# Nanobody variants against phage T7 gp13

A tryptophan on a strand of gp13, the probable scaffold protein of Escherichia phage T7, lies where all three CDR loops of the starting nanobody meet their target. All structures and mutational effects described here come from computation, and none has been measured.

Target sequence: MMTIRPTKSTDFEVFTPAHHDILEAKAAGIEPSFPDASECVTLSLYGFPLAIGGNCGDQCWFVTSDQVWRLSGKAKRKFRKLIMEYRDKMLEKYDTLWNYVWVGNTSHIRFLKTIGAVFHEEYTRDGQFQLFTITKGG

Starting nanobody: QWQLVESGGGLVQAGGSLRLSCTASGFTSNIARMGWYRQTAGNEREWVAFIFVPGYPEYADSVKGRFTISRDNAKNTVYLQMNSLKPEDTAVYYCAANRLFPPRESWGQGTPVTVSS

Here is the predicted structure of the unmutated complex.
Amino acid sequence: MMTIRPTKSTDFEVFTPAHHDILEAKAAGIEPSFPDASECVTLSLYGFPLAIGGNCGDQCWFVTSDQVWRLSGKAKRKFRKLIMEYRDKMLEKYDTLWNYVWVGNTSHIRFLKTIGAVFHEEYTRDGQFQLFTITKGG
Amino acid sequence: QWQLVESGGGLVQAGGSLRLSCTASGFTSNIARMGWYRQTAGNEREWVAFIFVPGYPEYADSVKGRFTISRDNAKNTVYLQMNSLKPEDTAVYYCAANRLFPPRESWGQGTPVTVSS
Repeated sequence: MMTIRPTKSTDFEVFTPAHHDILEAKAAGIEPSFPDASECVTLSLYGFPLAIGGNCGDQCWFVTSDQVWRLSGKAKRKFRKLIMEYRDKMLEKYDTLWNYVWVGNTSHIRFLKTIGAVFHEEYTRDGQFQLFTITKGG
Repeated sequence: QWQLVESGGGLVQAGGSLRLSCTASGFTSNIARMGWYRQTAGNEREWVAFIFVPGYPEYADSVKGRFTISRDNAKNTVYLQMNSLKPEDTAVYYCAANRLFPPRESWGQGTPVTVSS
């Protein structure tokens, strides 16, 4: 059973970020860390965390598990459907969702495009982080 | 934390113009977006215009074509040029800045704008 739920602190203990998400944190010059569990949601499969994410208003973020590549095609479609449902809920509150993605995180960039993200490459921050936006009706 | 200093509000007749400005000071290297919300009495704050670093602007539908947001990169200052003002634009306008790492949003004190008919 794949669902999105409030993050439990034990999720952090078993969660290993995908390699590109680790490289993205290094490119940003930050130590990889999660905010408090009360600020996060977890996309889980049978209780195992596949992604951890959250939002600060209309700024949305997520980190994927290094296990996501192992999902069947059917499971990957369910994963995307759940992310799209979360996106749609956020778009009820906000006209535009946004964030930056490291240019080297090509799998995330491709995924974000499938859920309606528009990348504004001419506005790449510091030559390393691409702005994307997601809008209603987009 | 950033300090956000706003200016430019006031009283203007319908059809007139105002230019709001907001300067971020303090630790500014992590700014992702700056811009403006507004709030009328008894209502929630609504977004007006934002500009993403280094220069991508977005506008609420209600102000497109009348308002222009711009940023002075050297001074971490954003401007909101408000043209063709209507009585419906009367509100307290709040500067906002968004930090990229970790995500956080900060607001200024607000600057009142009154558009008389």

Numbering is sequential along each chain and follows no antibody scheme. The tryptophan, target Trp98, touches binder Ala32, Arg33, Phe52 and Asn98, while target Tyr100 hydrogen-bonds to the binder's backbone. CDR2 extends toward target His120, Tyr123 and Arg125, and CDR3 covers target Ile30, Gln59 and Trp61. Each trial is compared with the parent sequence, the best design up to that point.

## CDR3 and the neighbouring loops

Trial 1 mutates binder alanine 32 to isoleucine, valine 53 to proline, leucine 100 to threonine and proline 103 to leucine, and is predicted to be strongly deleterious. In the parent sequence, Ala32 and Val53 form backbone hydrogen bonds with target Tyr100, which binder Leu100 also touches. The variant cannot be placed reliably. Added bulk or a constrained backbone may disturb these bonds, but no mutation can be singled out.

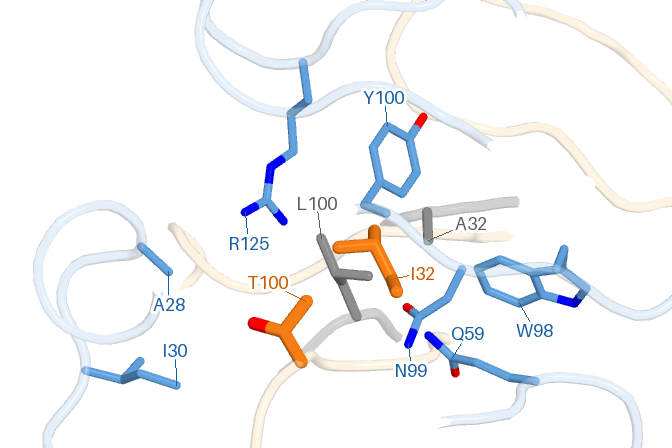
Binder alanine 32 to isoleucine and leucine 100 to threonine (old side chains gray, new orange), with target Trp98, Tyr100 and Arg125 in blue. These views use one predicted model apiece and draw its polar contacts as dashes; the discussion ignores those that don't recur across predictions.

Trial 2 changes CDR3 glutamate 105 to isoleucine, giving what is expected to be a weaker binder. The isoleucine rests against target Cys56, which the glutamate only grazes. Elsewhere, CDR1 gains contacts with target residues 28 to 30, but binder Phe52 leaves target Leu131 and binder Pro54 leaves target Tyr123. This suggests a shift in pose at the expense of CDR2.

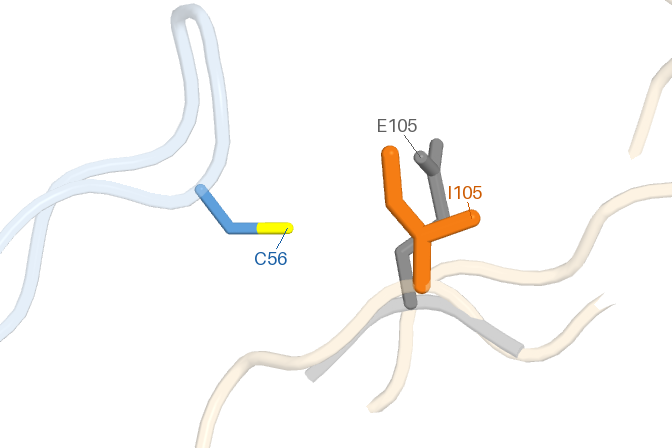
Binder glutamate 105 to isoleucine beside target Cys56, with the old binder laid onto the new pose.

Trial 3 combines binder asparagine 30 to aspartate, glutamate 58 to glutamine, arginine 99 to serine and proline 103 to arginine, and is predicted to be beneficial. The first three positions stay marginal to the interface. Arg103, like the proline, lies against target Gln59 and Trp61, and binder Pro54 gains contact with target Arg125. These small differences do not reveal which mutation helps. All four are carried forward.

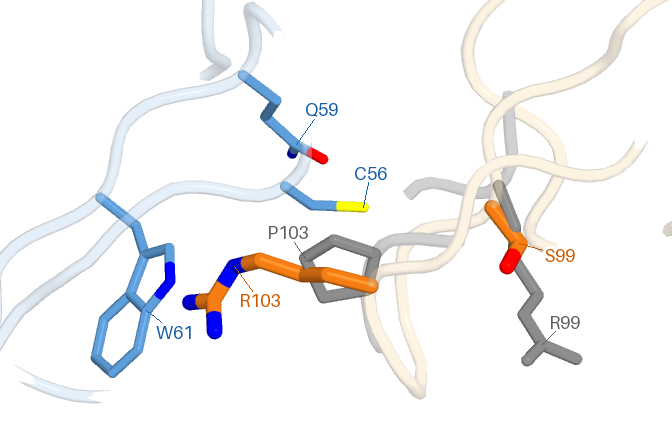
Binder proline 103 to arginine and arginine 99 to serine, with target Cys56, Gln59 and Trp61.

## Around target Trp98 and Tyr100

In trial 4, binder serine 29 to glutamine, isoleucine 31 to alanine, arginine 33 to glutamate and arginine 103 to leucine are together predicted to be highly deleterious. Arg33 in CDR1 normally lies against target Trp98 and forms a salt bridge with target Asp58. A glutamate would face that acid with a like charge. This is a plausible cause, although the mutation is not isolated and the modelled complex is unreliable.

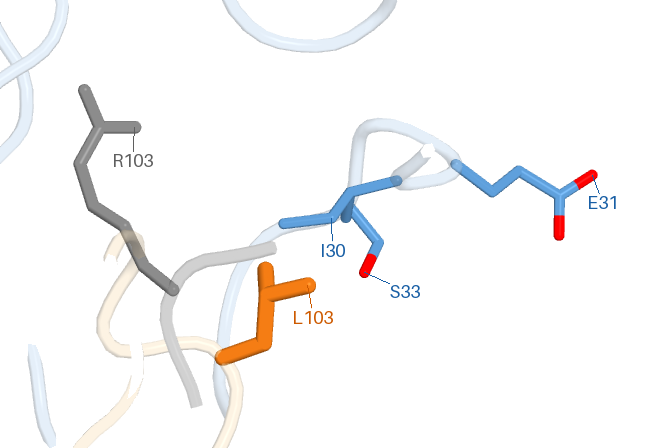
Binder arginine 103 to leucine with target Ile30, Glu31 and Ser33, the old binder superposed on the new pose.

Trial 5 changes binder arginine 33 to tryptophan, proline 54 to phenylalanine, serine 99 to glutamine and leucine 100 to aspartate. A much weaker binder is expected. Tryptophan cannot keep the salt bridge to target Asp58, and phenylalanine may be too large for the proline's place against target Tyr123, Thr124 and Arg125. Without a dependable pose, both explanations remain inferences.

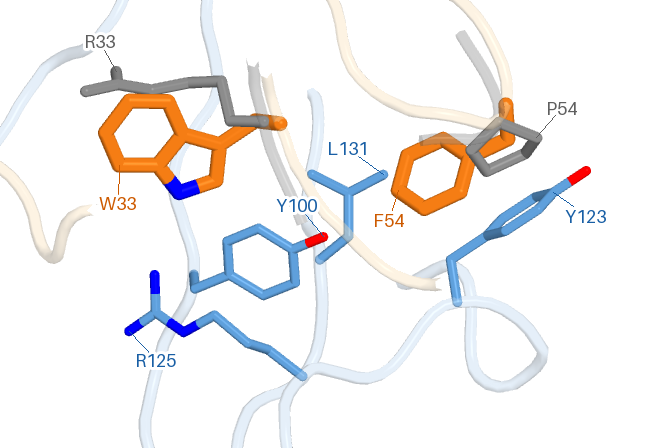
Binder proline 54 to phenylalanine and arginine 33 to tryptophan with target Tyr100, Tyr123 and Arg125, the old binder laid onto the new pose.

Trial 6, phenylalanine 52 to histidine in CDR2, is predicted to be strongly deleterious. Both rings touch target Trp98 and Leu131. With histidine, however, binder Ala32 loses contact with that tryptophan, and binder Val53 loses its backbone hydrogen bond to target Tyr100. A smaller, more polar ring probably suits this hydrophobic patch poorly and unsettles its neighbours.

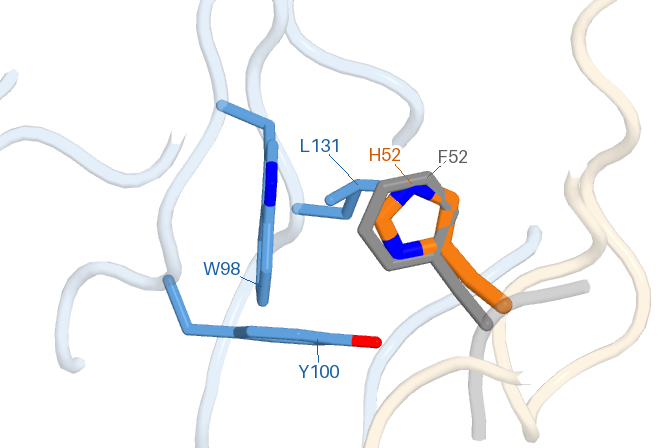
Binder phenylalanine 52 to histidine, with target Trp98, Tyr100 and Leu131.

Trial 7 introduces binder valine 53 to glutamine, tyrosine 56 to methionine, asparagine 98 to tyrosine and arginine 103 to valine, and the variant is expected to be a far weaker binder. No trustworthy pose emerges. Tyrosine may crowd the spot where the small asparagine meets target Trp98, while methionine removes a ring from target His120, Tyr123 and Leu131. Their contributions cannot be separated.

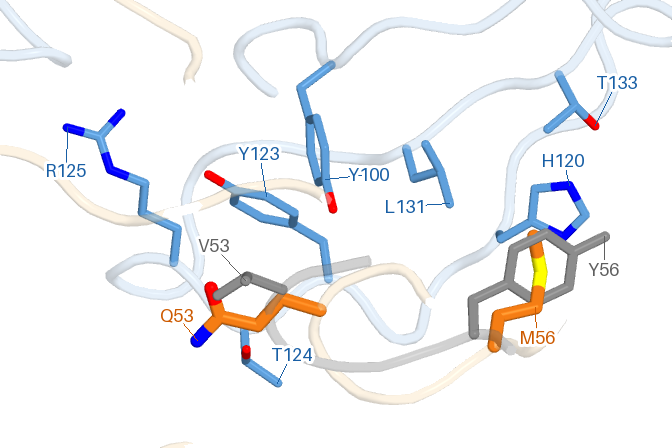
Binder tyrosine 56 to methionine and valine 53 to glutamine, with target Tyr100, His120, Tyr123 and Leu131.

In trial 8, CDR2 valine 53 to isoleucine is predicted to be neutral. The backbone hydrogen bond to target Tyr100 survives this conservative change. Binder Phe52 gains contact with the same tyrosine, while framework Trp47 loses its hydrogen bond to target Asp95, changes that may offset each other. The parent sequence keeps valine.

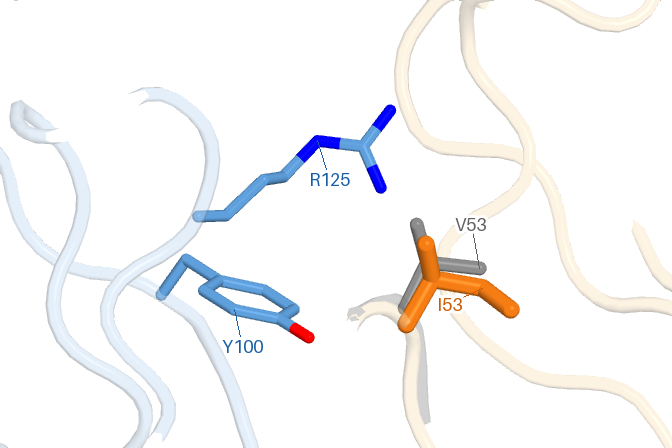
Binder valine 53 to isoleucine, with target Tyr100 and Arg125.

## The CDR2 and CDR3 flanks

Trial 9 joins binder valine 53 to isoleucine with phenylalanine 101 to arginine, arginine 103 to lysine and glutamate 105 to isoleucine. Predicted binding is about unchanged. Arg101 keeps the contact with target Ile30, and Lys103 those with target Gln59 and Trp61, perhaps through their long aliphatic stems. Position 105 trades a like-charge approach to target Asp58 for contact with target Cys56. None of these mutations is kept from this trial.

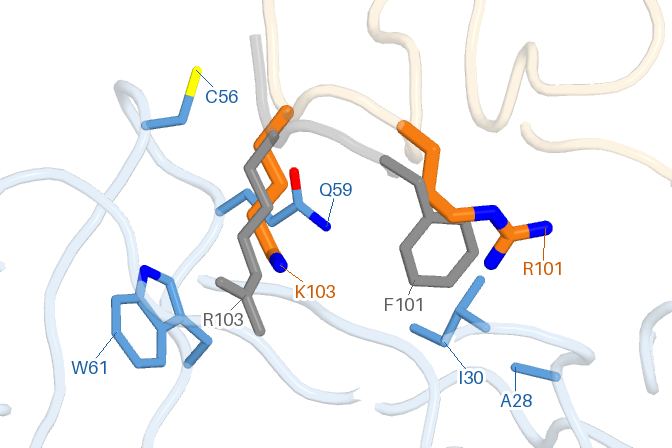
Binder arginine 103 to lysine and phenylalanine 101 to arginine, with target Ile30, Gln59 and Trp61.

Trial 10 mutates binder serine 29 to glutamine, proline 54 to tyrosine, glycine 55 to valine and arginine 103 to lysine, a set predicted to be severely deleterious. Pro54 and Gly55 form a compact stretch of CDR2 beside target Tyr123. Larger side chains could distort it, as proposed for position 54 in trial 5, but the variant's pose is too uncertain to confirm this.

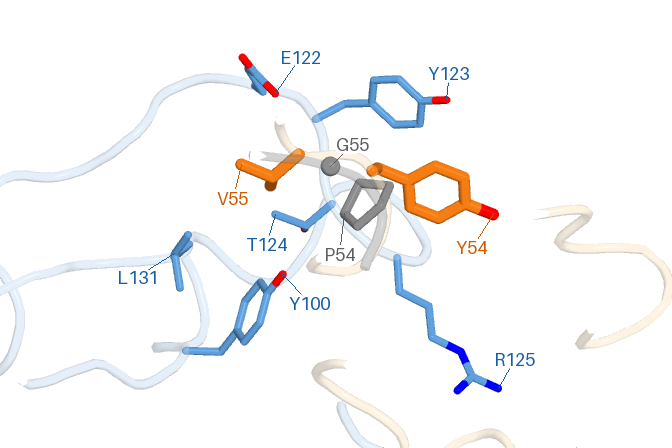
Binder proline 54 to tyrosine and glycine 55 to valine, with target Tyr123, Thr124 and Arg125.

For trial 11, with binder valine 53 to serine, tyrosine 56 to phenylalanine, leucine 100 to methionine and arginine 103 to proline, the predicted effect is neutral. Ser53, Phe56 and Pro103 preserve their predecessors' contacts, suggesting that the hydroxyl at position 56 is dispensable. Met100 additionally reaches target Tyr100 and Phe129, and binder Arg104 pairs with target Glu39, while binder Pro54 loses target Arg125. The new contacts bring no net gain, and the parent sequence stands.

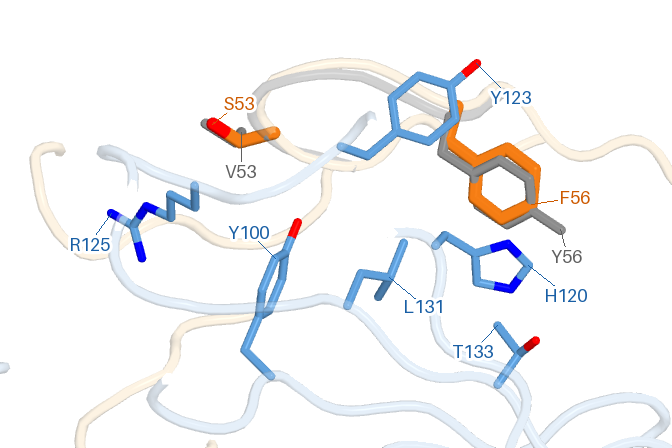
Binder tyrosine 56 to phenylalanine and valine 53 to serine, with target Tyr100, His120, Tyr123 and Leu131.

Trial 12 changes CDR2 tyrosine 56 to glutamate and is predicted to be deleterious. The ring's contacts with target His120, Tyr123 and Leu131 disappear. The glutamate instead makes a backbone hydrogen bond with target Glu122, bringing like charges together. Target Arg125 gains a salt bridge to binder Asp30 but loses binder Ser29 and Pro54. Set beside trial 11, this points to a preference for an aromatic ring.

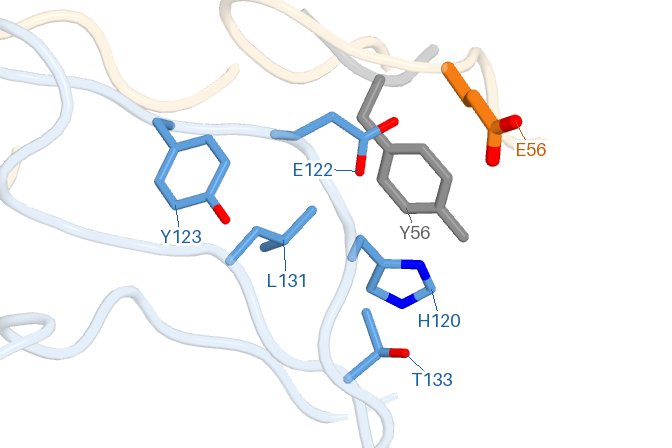
Binder tyrosine 56 to glutamate, with target His120, Glu122, Tyr123 and Leu131.

Trial 13 applies glutamate 105 to isoleucine to the current parent sequence, and a slightly stronger binder is expected. An acid close to target Asp58 gives way to a hydrophobic side chain against target Cys56, this time without the CDR2 losses of trial 2. Given that result and the neutral trial 9, the benefit appears to depend on the surrounding sequence. Ile105 is carried forward.

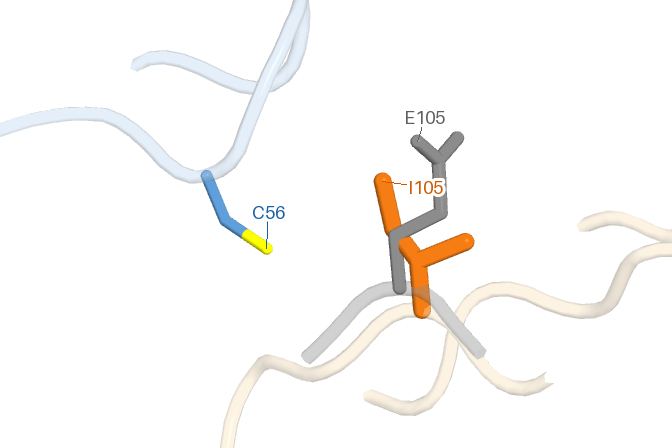
Binder glutamate 105 to isoleucine, with target Cys56.

## Around target Arg125

Trial 14, valine 53 to aspartate in CDR2, is predicted to be beneficial. The aspartate keeps the backbone hydrogen bond to target Tyr100, and also lies against target Arg125 and forms a salt bridge with it. Charge pairing is the likely reason, since variants with uncharged isoleucine or serine keep the same backbone bond without improving. Asp53 enters the parent sequence.

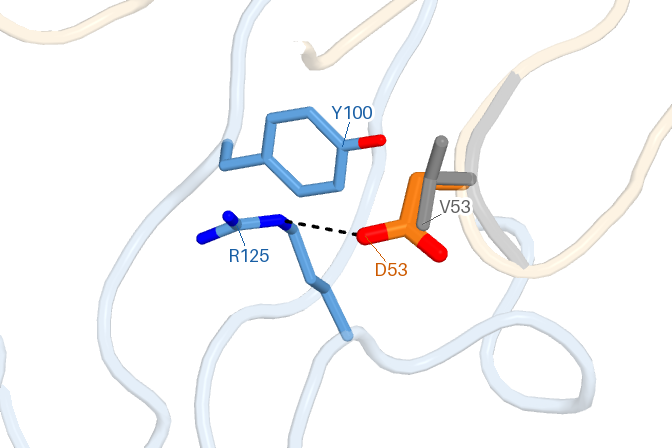
Binder valine 53 to aspartate, with target Tyr100 and Arg125.

Trial 15 changes CDR1 serine 29 to glutamine, with essentially no change in predicted binding. Either residue makes a backbone hydrogen bond with target Arg125, so the side chain seems to matter little. This suggests that the same mutation does not by itself account for trials 4 and 10. Serine is retained.

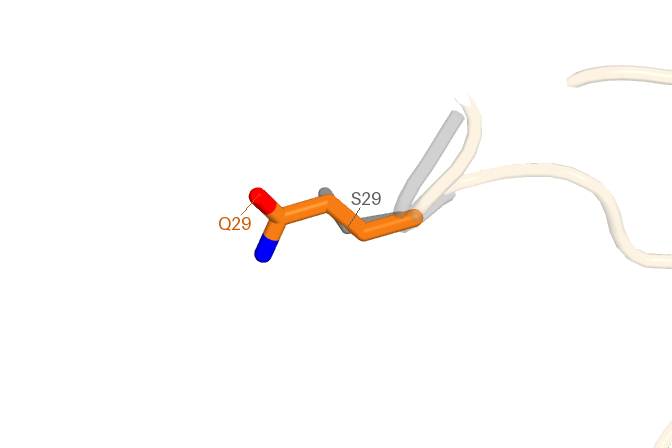
Binder serine 29 to glutamine, with no target residue close enough to be drawn.

## The interface as a whole

The best design is that of trial 14, which is expected to be a far stronger binder than the start. It carries Asp30, Gln58, Ser99 and Arg103 from trial 3, together with Ile105 and Asp53.

Final nanobody: QWQLVESGGGLVQAGGSLRLSCTASGFTSDIARMGWYRQTAGNEREWVAFIFDPGYPQYADSVKGRFTISRDNAKNTVYLQMNSLKPEDTAVYYCAANSLFPRRISWGQGTPVTVSS

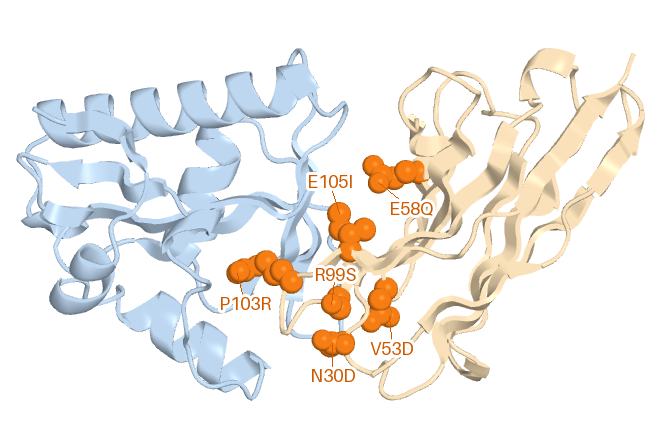
The final complex, with the target pale blue, the binder pale orange and side chains that differ from the start as orange spheres.

The predictions favor a binder that covers target Trp98 and Leu131 with a hydrophobic ring at position 52 and holds target Tyr100 through backbone hydrogen bonds at positions 32 and 53. Around this centre they favor an aromatic residue at binder position 56 and complementary charges, with binder Asp53 facing target Arg125 and probably binder Arg33 facing target Asp58. Isoleucine at binder position 105 offers a small, context-dependent gain, while positions 29, 101 and 103 tolerate some variety.

The clearest things to avoid in the binder are histidine at position 52 and an acid at 56. On the weaker evidence of combined mutations, the predictions also disfavor replacing Arg33 or adding bulk at Ala32, Pro54, Gly55 and Asn98, where compact side chains appear to suit this target.